The target is the Arm DNA-binding domain-containing protein from Bordetella hinzii.

Target sequence: MPIQVVPLTDARCRRAAFKLGGKNKLPDGGGLYLELKPNGSKTWRMRYVRPSTGKESTLTFGNYPAVSLAAAREKRAEAERKIAAGQDPDLKAAAPPPPPPPATTACRRTPSR

The starting binder is an antibody Fv, with each chain numbered sequentially from its own first residue: VH: QVQLQQPGAEVVKPGASVRLSCKASGYTFTSYFMNWVKQRPGQGLEWIGNIVLRTGRINHNEKFKSKATLTADTSSSTAYMQLSSLTSDDSAVYYCARPTRYIGSFAYWGQGTTLTVSS VL: DVQMTQSPASLSVSVGETVTITCRASENIDDLLAWYQQKQGKSPQLLVYAADSLLAGVPSRFSGSGSGTQYSLKINSLQSEDFGSYYCQHSYDYVRTFGSGTKLEIK

Predicted complex (target, then binder):
């Protein structure tokens, strides 16, 4: 089952406000969302799964409106290209742990890991 | 269209080992990791572990570290879980499940393999 | 390891009622909390990810909420197809832990 979200519009980004007990993370798709904070700031975040470890993590792209919806989408696309290539887009991430040795299986995996 | 195919049932004797399979289709197999989940009859879900297919990294629930060995064959897009030293406690349905690149929760599930350990 | 406490273990309710299922994590899991529905004899299906995000195709009568250590799944105006078992799951760090489950039965 594919995961689909209704994309944001600039009008929605402008009008959205933090609501105590309400929905404060507004998704745009591809892991990108606008986080609404109690102080009134709106921050672009991107969920992703670190390609080398499988750990869930997030990127921060900056605040709306200084970072526009279009600019946030471009930052998401750049991060997605790195993720698809097996690279962690978070430069602050520690180096991934060494891969564990292969199990005892005879699977035809590349040994140079 | 993502699909995870598992055999419907396996019957094995106590003390033996079994290798359960999960054949993936509809996506680039090595771009994701594969999770395994156990469910005893009438009971809840237990996460066993996963394999990060790009790197071969294994993350285990410590409860299953010595019971389950996770492997894969990238040429056939198939993930495997070998269960060793089988007892009646290992009788359960076993699911494979896959996240997306941006959702670590399990968006796609196999139909499950019912394992019966019976003398 | 993060422990998950899910309650209640079961509910007997009628169609049209509103139900709330809760999960408590033993430590902050940063909204990395999912809800699954499992109907009898079927595989689990993801309903909610990241605490409050519904998957496409999930009816709007479902909603997730919470933060930190406290999370809830709410089902408004229960329908006959909503009966079954519900599980929360954290995906914090490298480990996944399911809650013990909530069986939702017809009264």
């Amino acid at each position: 089952m594919p995961i689909q979200v209704v994309p944001l519009t600039d009008a929605r980004c402008r009008r959205a406000a933090f609501k105590l007990g309400g929905k404060n993370k507004l998704p745009d798709g591809g892991g990108l969302y606008l986080e609404l904070k109690p102080n009134g700031s709106k921050t672009w975040r991107m969920r992703y799964v670190r390609p080398s470890t499988g750990k869930e993590s997030t990127l921060t792209f900056g605040n709306y409106p200084a970072v526009s919806l279009a600019a946030a989408r471009e930052k998401r696309a750049e991060a997605e290209r790195k993720i698809a290539a097996g690279q962690d887009p978070d430069l602050k991430a520690a180096a991934p742990p060494p891969p564990p040795p292969p199990a005892t299986t005879a699977c035809r995996r590349t040994p140079s890991r | 269209q993502v699909q995870l195919q598992q055999p419907g049932a396996e019957v094995v004797k106590p003390g033996a080992s079994v290798r359960l399979s999960c054949k993936a289709s509809g996506y680039t197999f090595t771009s994701y990791f594969m999770n395994w989940v156990k469910q005893r009859p009438g009971q809840g879900l237990e996460w066993i572990g996963n394999i990060v297919l790009r790197t071969g990294r294994i993350n285990h629930n410590e409860k299953f570290k010595s019971k389950a060995t996770l492997t894969a064959d990238t040429s056939s897009s198939t993930a495997y879980m070998q269960l060793s030293s089988l007892t009646s406690d290992d009788s359960a349905v076993y699911y494979c499940a896959r996240p997306t690149r941006y959702i670590g929760s399990f968006a796609y599930w196999g139909q499950g393999t019912t394992l019966t350990v019976s003398s | 390891d993060v422990q998950m406490t899910q309650s209640p273990a079961s509910l007997s309710v009628s169609v049209g009622e509103t139900v709330t299922i809760t999960c408590r994590a033993s430590e902050n899991i940063d909204d990395l909390l999912a809800w699954y529905q499992q109907k009898q004899g079927k595989s689990p299906q993801l309903l909610v990810y990241a605490a409050d995000s519904l998957l496409a195709g999930v009816p709007s009568r479902f909603s997730g909420s919470g933060s930190g250590t406290q999370y809830s799944l709410k089902i408004n105006s229960l329908q006959s197809e909503d009966f079954g078992s519900y599980y929360c799951q954290h995906s914090y760090d490298y480990v996944r832990t399911f809650g013990s489950g909530t069986k939702l039965e017809i009264k």

Everything said here about structure or binding is a computational prediction, not a laboratory measurement.

Under heavy-chain Y102→A and G104→L with light-chain Y49→W, predicted binding to the target is far worse, so the parent sequence stays as it was. Heavy-chain Y102, in CDR-H3, rests on target G30 and G31, while the backbone of G104 in the same loop hydrogen-bonds to target E56. Light-chain Y49, a framework residue, touches target I3. With the edits, the complex is no longer placed with confidence, so no new contacts can be read. Losing the aromatic ring at 102 and adding bulk at 104 may both hurt, but the three edits can't be separated.

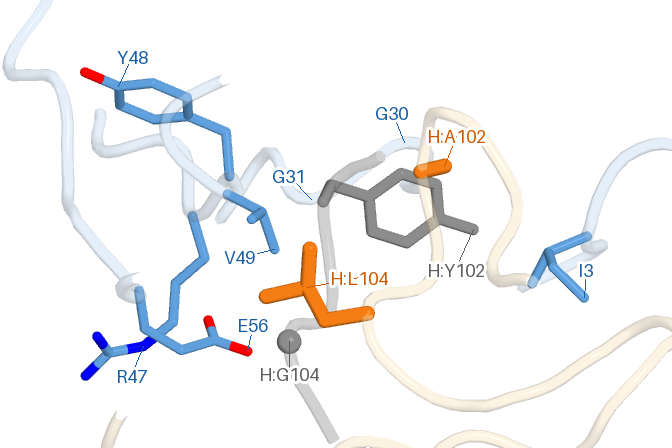
Heavy-chain Y102→A and G104→L near target G30, G31 and E56, with the old side chains gray, the new ones orange and the target's residues blue. Dashes in these pictures mark polar contacts in a single prediction; the description keeps to bonds found in a majority of the models.

Next is this binder carrying heavy-chain T55→I and R101→D with light-chain S91→A, which is predicted to fall far behind the parent sequence in binding the target. In the parent, heavy-chain R101 in CDR-H3 forms a salt bridge with target E80, lies against I83 and A84, and pairs backbone to backbone with V49. The T55 side chain in CDR-H2 hydrogen-bonds to the backbone of target S52, and light-chain S91 in CDR-L3 hydrogen-bonds to target E56. None of these can be traced reliably in the new model. A likely contributor is charge: aspartate puts a negative group where arginine had faced the negative E80. The parent is unchanged.

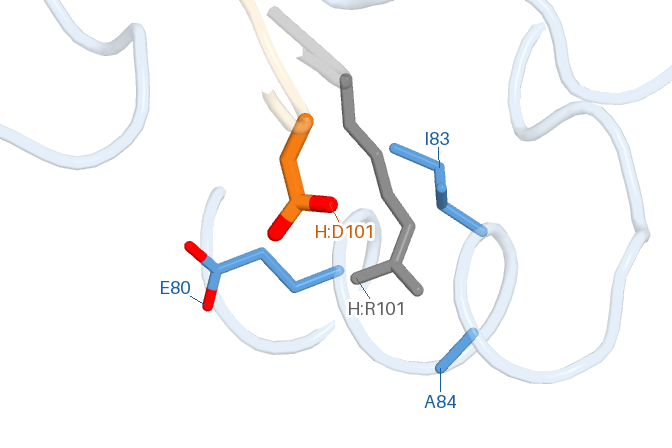
Heavy-chain R101→D beside target E80, I83 and A84.

When you put heavy-chain T55→I and A107→I into the binder, predicted affinity for the target holds at about the same level. Isoleucine at 55 can't make threonine's side-chain hydrogen bond to the backbone of target S52, but it still touches S52 and reaches P98. At 107, in CDR-H3, both alanine and isoleucine sit against target I3. The pose shifts a little, and heavy-chain F33 in CDR-H1 picks up target P51 and T53. The added greasy contact may offset the lost hydrogen bond. Neither edit is carried forward.

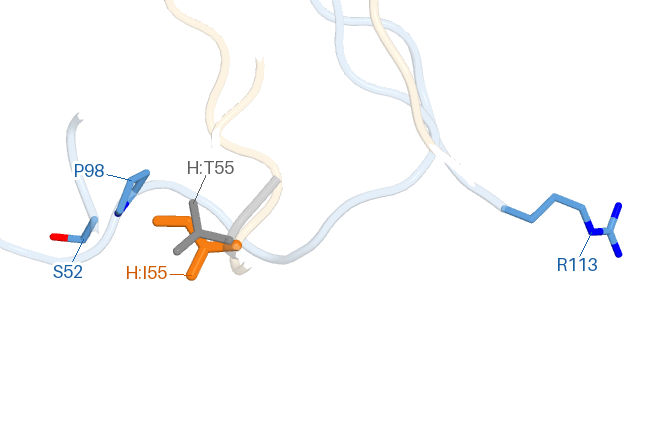
Heavy-chain T55→I near target S52, P98 and R113.

Predicted binding of the target by this binder after heavy-chain T100→V and light-chain D52→Q deteriorates badly. Heavy-chain T100 in CDR-H3 touches target I3, and light-chain D52 in CDR-L2 forms a salt bridge with target K23. Glutamine is similar in polarity but has no charge, so it can't replace that salt bridge, which is the likelier source of trouble. The model has no reliable placement to confirm this, and valine at 100 was changed alongside. The parent sequence stays.

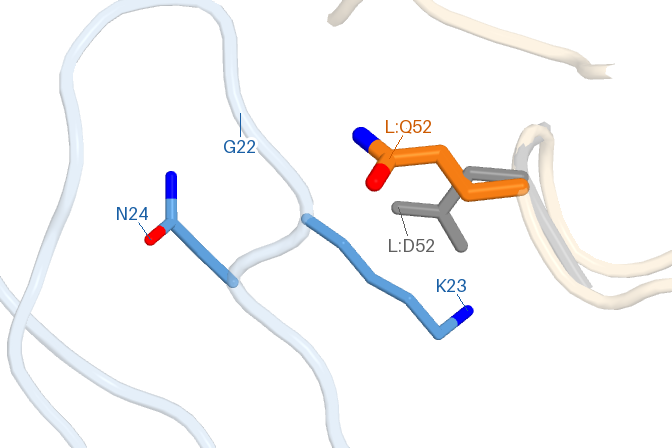
Light-chain D52→Q near target G22, K23 and N24, with the variant laid onto the earlier design's pose.

In silico, heavy-chain R101→L with light-chain S53→N should raise affinity for the target by a large margin, and both edits pass into a new parent sequence. Leucine gives up the salt bridge to target E80 but keeps the backbone pairing with V49 and the contact with I83 and A84. Light-chain N53, in CDR-L2, now hydrogen-bonds to target K23, where serine made only marginal contact. As the pose shifts, heavy-chain S31 in CDR-H1 gains a side-chain hydrogen bond to the backbone of A84, while T55 loses its bond to S52. Leucine plausibly suits the nonpolar I83 and A84 better than a charged arginine does, though asparagine may share the credit.

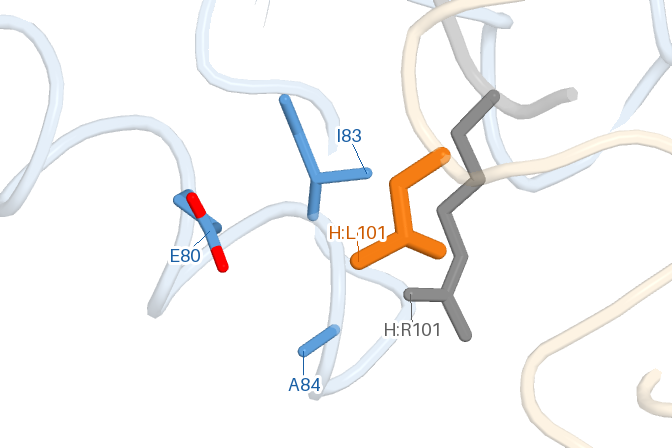
Heavy-chain R101→L beside target E80, I83 and A84.

Heavy-chain V52→L, Y102→F and A107→I / the target: favorable, by prediction, and all three join the parent sequence. In CDR-H2, residue 52 moves from target S52 to P51. In CDR-H3, F102 keeps G30 and G31 and adds M46 and E80, while I107 has no steady contact in this pose. Nearby, heavy-chain T55 now bonds to the backbone of target P51, and R54 loses its bond to the backbone of A84. Dropping tyrosine's hydroxyl leaves a less polar ring, which may suit a surface that includes M46. The data don't say which of the three edits matters most.

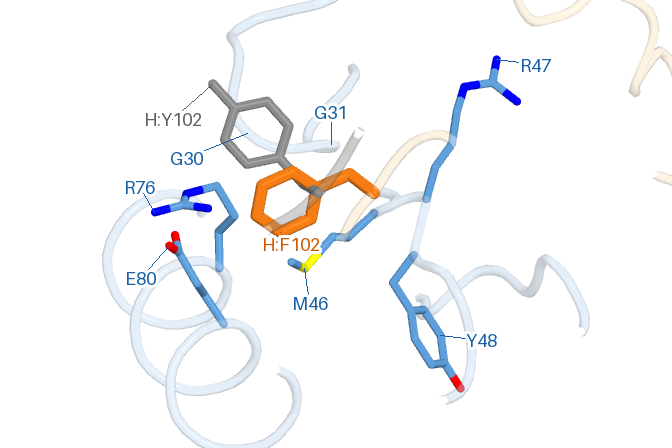
Heavy-chain Y102→F near target G30, G31, M46 and E80.

Under heavy-chain F102→W and light-chain D93→Q, binding to the target is predicted to be worse. Tryptophan still covers target G30 and G31 but loses M46 and E80. Light-chain D93, in CDR-L3, forms a salt bridge with target K55, which glutamine reduces to a hydrogen bond. Heavy-chain L52 also leaves P51, and F33 trades V49 for T53. The larger ring may simply fit less well than phenylalanine, with the lost charge as a second candidate. The parent sequence is kept.

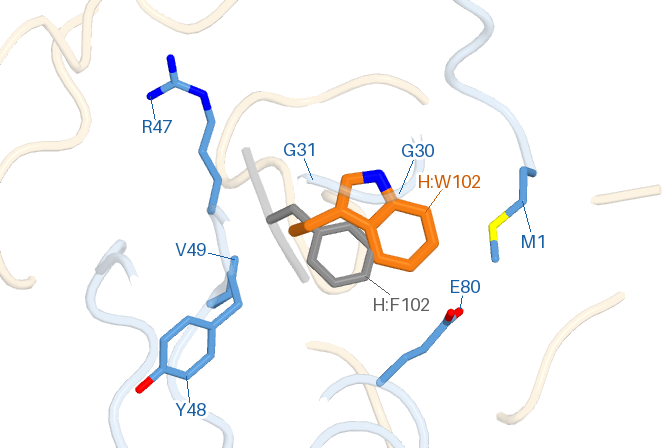
Heavy-chain F102→W near target G30, G31, Y48 and E80.

The following binder, carrying heavy-chain F102→E and light-chain S91→R, is predicted to do far worse than the parent sequence against the target. Glutamate replaces a ring that had rested on target G30, G31, M46 and E80, and arginine replaces a small serine that had hydrogen-bonded to E56. No dependable pose emerges, so the contacts can't be compared. A negative charge near E80, in place of a nonpolar ring, is a reasonable suspect. Arginine's charge should be compatible with E56, but its size may not be. The parent remains.

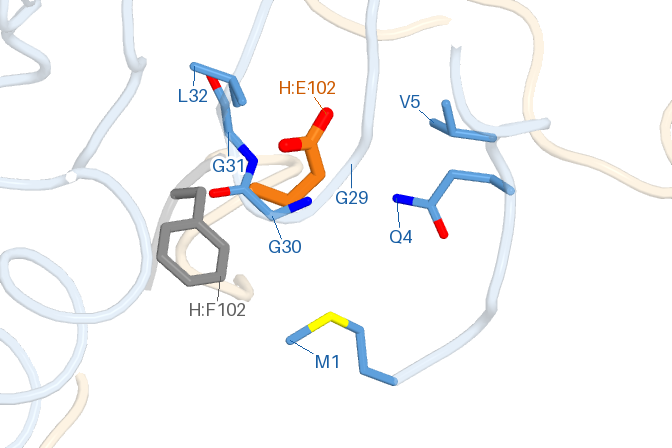
Heavy-chain F102→E near target G29, G30 and G31, with the variant laid onto the earlier design's pose.

When you put heavy-chain S31→G, L53→Y and L101→I into the binder, predicted affinity for the target falls. Glycine has no side chain to make serine's hydrogen bond to the backbone of target A84, and that contact disappears. I101 keeps the backbone pairing with V49 and the touch on I83 but loses A84. Residue 53, in CDR-H2, has no steady target contact as either leucine or tyrosine. The pose also shifts enough to pull heavy-chain L52 off P51 and R54 off A85. The weakened grip around A84 is a plausible cause, shared between two edits. Nothing is carried forward.

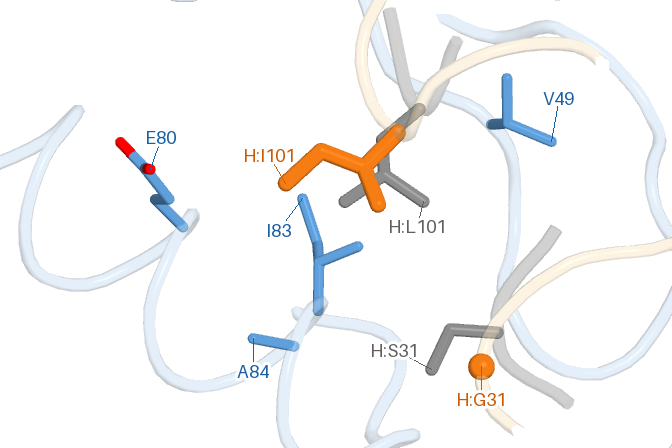
Heavy-chain S31→G and L101→I near target V49, E80, I83 and A84.

Predicted binding of the target by this binder after heavy-chain L52→M and I103→L with light-chain L32→Q remains comparable. M52 has only a light touch on target P51, where leucine sat more firmly. Residue 103, in CDR-H3, makes marginal contacts before and after. Light-chain Q32, in CDR-L1, stays against target E56 just as leucine did. Heavy-chain R54 regains its side-chain bond to the backbone of A84, and F33 adds P51, which may balance the weaker hold at 52. The parent sequence is unchanged.

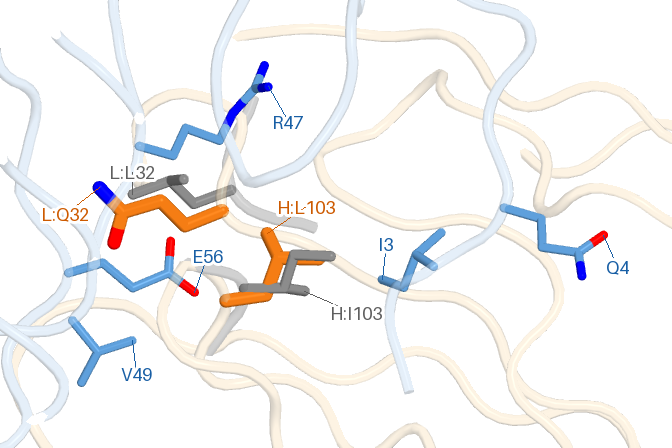
Heavy-chain I103→L and light-chain L32→Q near target I3, R47, V49 and E56.

In silico, light-chain S91→D and D93→L should lower affinity for the target severely. Both residues sit in CDR-L3, where S91 hydrogen-bonds to target E56 and D93 forms a salt bridge with K55. The edits put a negative charge by the negative E56 and remove the one that faced the positive K55. That double mismatch probably explains much of the drop, although the model offers no trustworthy pose in which to check it. The parent stays in place.

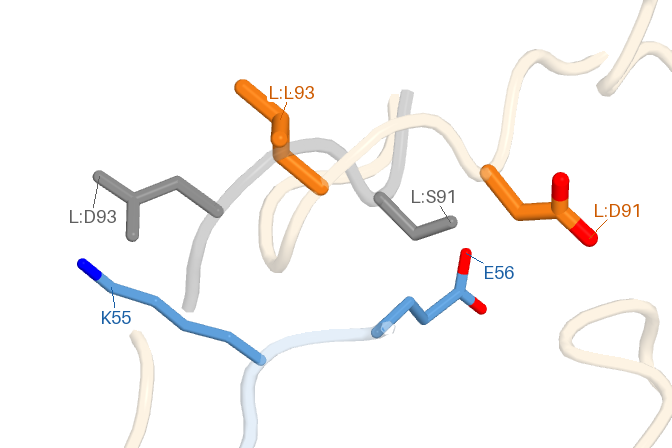
Light-chain S91→D and D93→L near target K55 and E56.

Heavy-chain L52→F and light-chain L55→I / the target: unfavorable, as predicted. F52 still lies on target P51, and light-chain I55 in CDR-L2 gains I3. The cost shows next door, where heavy-chain T55 loses both its hydrogen bond to the backbone of P51 and its contact with that residue. R54 and R57 each gain a hydrogen bond to the target's backbone, at A84 and S52, without rescuing the design. The bulkier ring may be crowding T55 away from P51. Neither edit is kept.

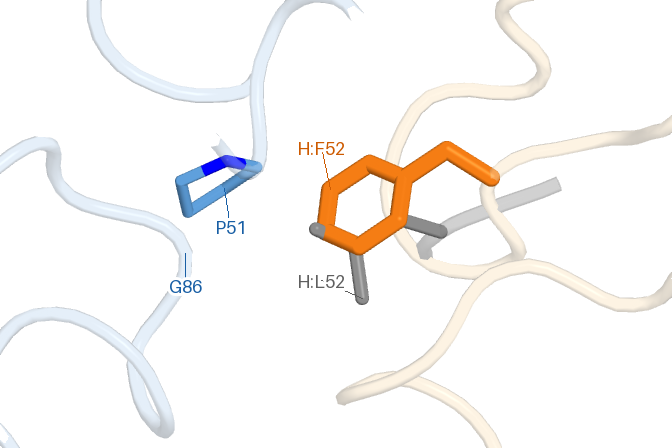
Heavy-chain L52→F near target P51 and G86.

Under heavy-chain T100→F with light-chain L32→F and L55→I, binding to the target is predicted to be worse. The new rings do find partners: F100 settles on target I3, and light-chain F32 touches R47 and E56. Meanwhile, heavy-chain L101 loses its backbone pairing with V49, and F102 leaves M46 and E80 while gaining a backbone pairing with Y48. Two large rings may push CDR-H3 out of a better arrangement, though the edits can't be told apart. The parent sequence holds.

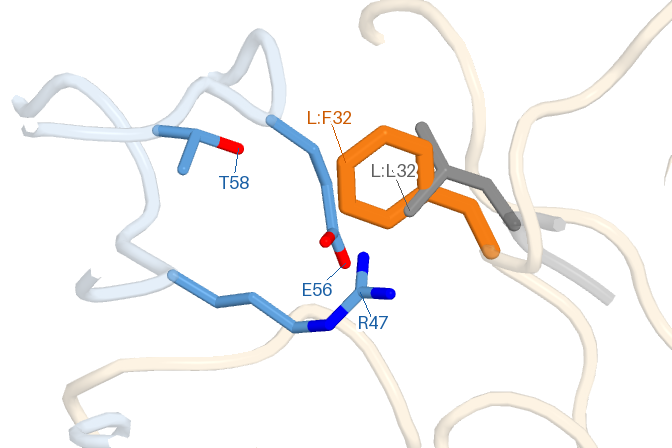
Light-chain L32→F near target R47, E56 and T58.

Now take the binder carrying heavy-chain Y108→L with light-chain S91→T and Y94→D, which is predicted to match the parent sequence in binding the target. Heavy-chain L108, in CDR-H3, loses tyrosine's contact with target M1. Light-chain T91 keeps the hydrogen bond to E56, as expected of another small hydroxyl residue. At 94, also in CDR-L3, both tyrosine and aspartate touch T53, G54 and K55 only lightly. New backbone pairings, heavy-chain F102 with Y48 and light-chain A56 with Q4, may compensate for the loss at M1. The parent sequence doesn't change.

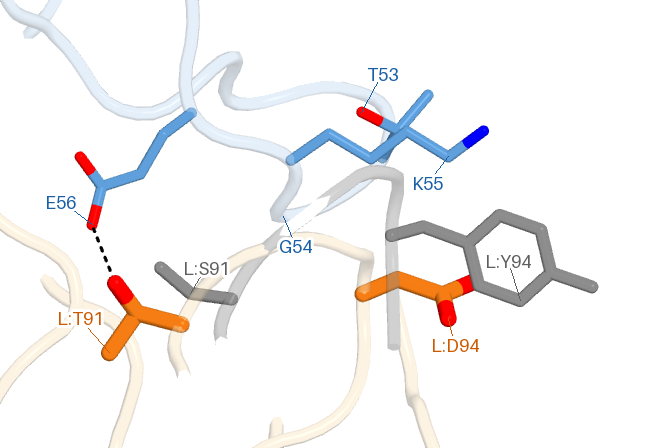
Light-chain S91→T and Y94→D near target T53, G54, K55 and E56.

When you put heavy-chain R54→K and light-chain L32→A into the binder, predicted affinity for the target rises, and both edits enter the parent sequence. K54 keeps the positive charge and the same contacts with target A85 and G86. Light-chain A32 makes only slight contact with R47 and E56, but the neighboring D30 now hydrogen-bonds to R47 through its backbone. Heavy-chain F102 also pairs with the backbone of Y48, while the light-chain D93 salt bridge to K55 is lost. The smaller alanine may let CDR-L1 sit closer, but lysine's share is unknown.

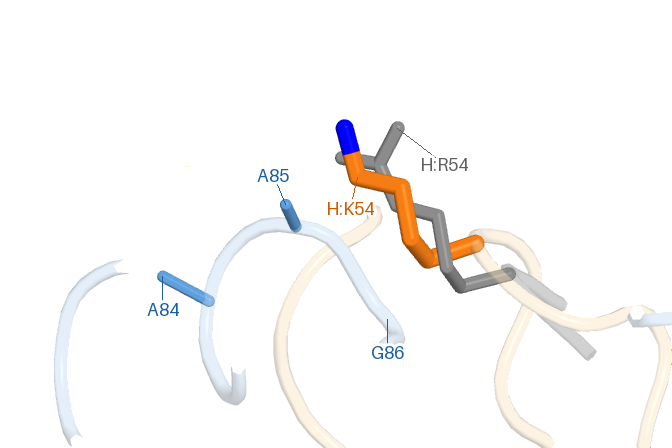
Heavy-chain R54→K near target A84, A85 and G86.

Predicted binding of the target by this binder after heavy-chain L52→F and G104→S with light-chain L55→Y deteriorates sharply. Locally, little looks wrong: F52 touches target P51 and G86, S104 keeps its backbone bond to E56, and light-chain Y55 stays on I3. However, heavy-chain T55 loses P51 entirely, and R57 leaves S52. Extra bulk at all three sites may strain the fit, but the contacts account for only part of so large a drop. The parent is retained.

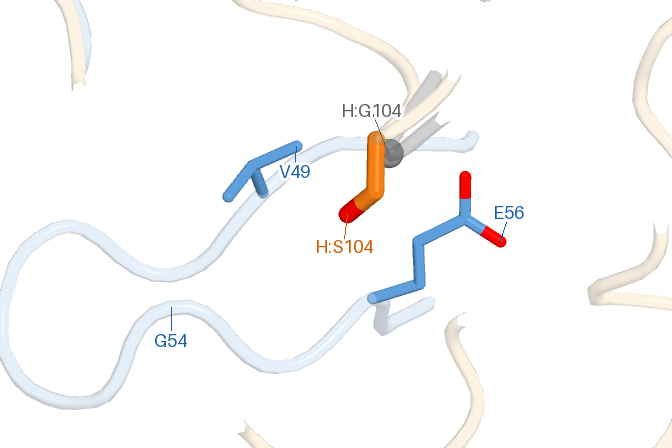
Heavy-chain G104→S near target V49, G54 and E56.

In silico, heavy-chain L53→T and F102→L with light-chain D52→E should lower affinity for the target by a wide margin. L102 keeps only target G30, giving up G31, M46, Y48 and E80 along with the backbone pairing to Y48. Light-chain E52 touches K23 but has neither the salt bridge nor the backbone hydrogen bond that aspartate had. Heavy-chain T53 makes no steady contact, as before. Leucine is nonpolar but lacks a flat aromatic ring, which probably matters here, and glutamate's extra length may matter too. The parent sequence stands.

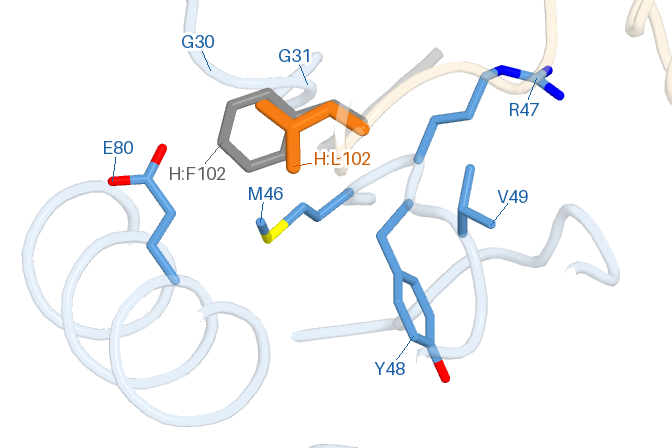
Heavy-chain F102→L near target G30, G31, M46, Y48 and E80.

Heavy-chain S31→L and R98→Y with light-chain Y94→F / the target: strongly unfavorable, by prediction. L31 touches target A84 but can't make serine's side-chain hydrogen bond to its backbone. Heavy-chain residue 98, in CDR-H3, has no steady target contact in either form, and light-chain F94 moves from T110 to T53. Around them, heavy-chain F33 loses V49, L52 loses P51 and K54 loses A85. The missing hydrogen bond at 31 may contribute, but the contacts don't show which edit unsettles the pose. The parent sequence stays.

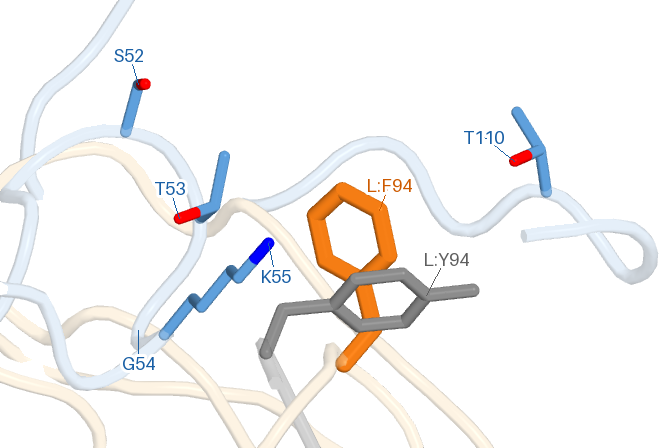
Light-chain Y94→F near target S52, T53, G54, K55 and T110.

The best design overall is therefore the parent sequence that came out of R54→K and L32→A. It differs from the start by heavy-chain V52→L, R54→K, R101→L, Y102→F and A107→I, and light-chain L32→A and S53→N, and its predicted binding is far better than the start's: VH: QVQLQQPGAEVVKPGASVRLSCKASGYTFTSYFMNWVKQRPGQGLEWIGNILLKTGRINHNEKFKSKATLTADTSSSTAYMQLSSLTSDDSAVYYCARPTLFIGSFIYWGQGTTLTVSS VL: DVQMTQSPASLSVSVGETVTITCRASENIDDALAWYQQKQGKSPQLLVYAADNLLAGVPSRFSGSGSGTQYSLKINSLQSEDFGSYYCQHSYDYVRTFGSGTKLEIK

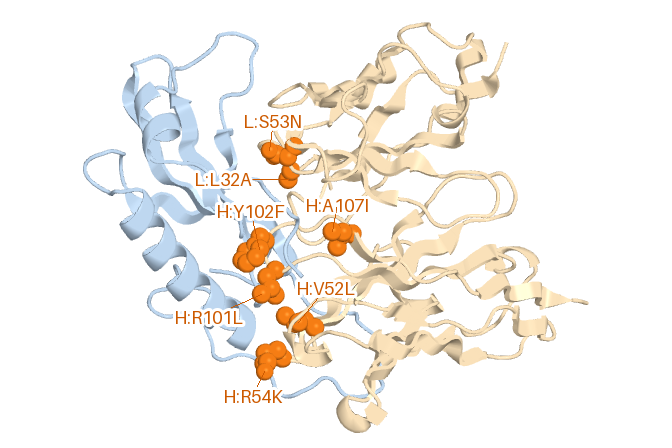
The whole final complex, with the target pale blue, the binder pale orange and the side chains that differ from the start shown as orange spheres.

What this target wants, as far as the predictions go, is a nonpolar CDR-H3 center framed by well-placed polar and charged contacts. At heavy-chain 102, they favor phenylalanine against target G30, G31, M46, Y48 and E80. Designs with alanine, glutamate, leucine or tryptophan there all do worse, always with other edits present. At heavy-chain 101, leucine is favored beside I83 and A84, and aspartate near E80 looks like a poor choice.

Around that center, heavy-chain 31 is best left as serine, whose side chain bonds to the backbone of A84. Heavy-chain 52 favors leucine on P51, with methionine perhaps tolerated, while phenylalanine twice coincides with T55 losing P51. Glycine at heavy-chain 104 is safest unchanged. Lysine works at heavy-chain 54, keeping the positive charge by A85 and G86.

On the light chain, the predictions favor aspartate at 52 for K23, with asparagine at 53 reaching the same lysine. Position 91 wants a small hydroxyl residue facing E56: threonine is tolerated, but designs with alanine, aspartate or arginine fail. Position 32 seems to prefer something small, and phenylalanine is best avoided. The salt bridge from D93 to K55 looks helpful but not essential, since the best design lacks it.

Most of these edits were tried in company, so each lesson is a lead to test alone, not a settled rule.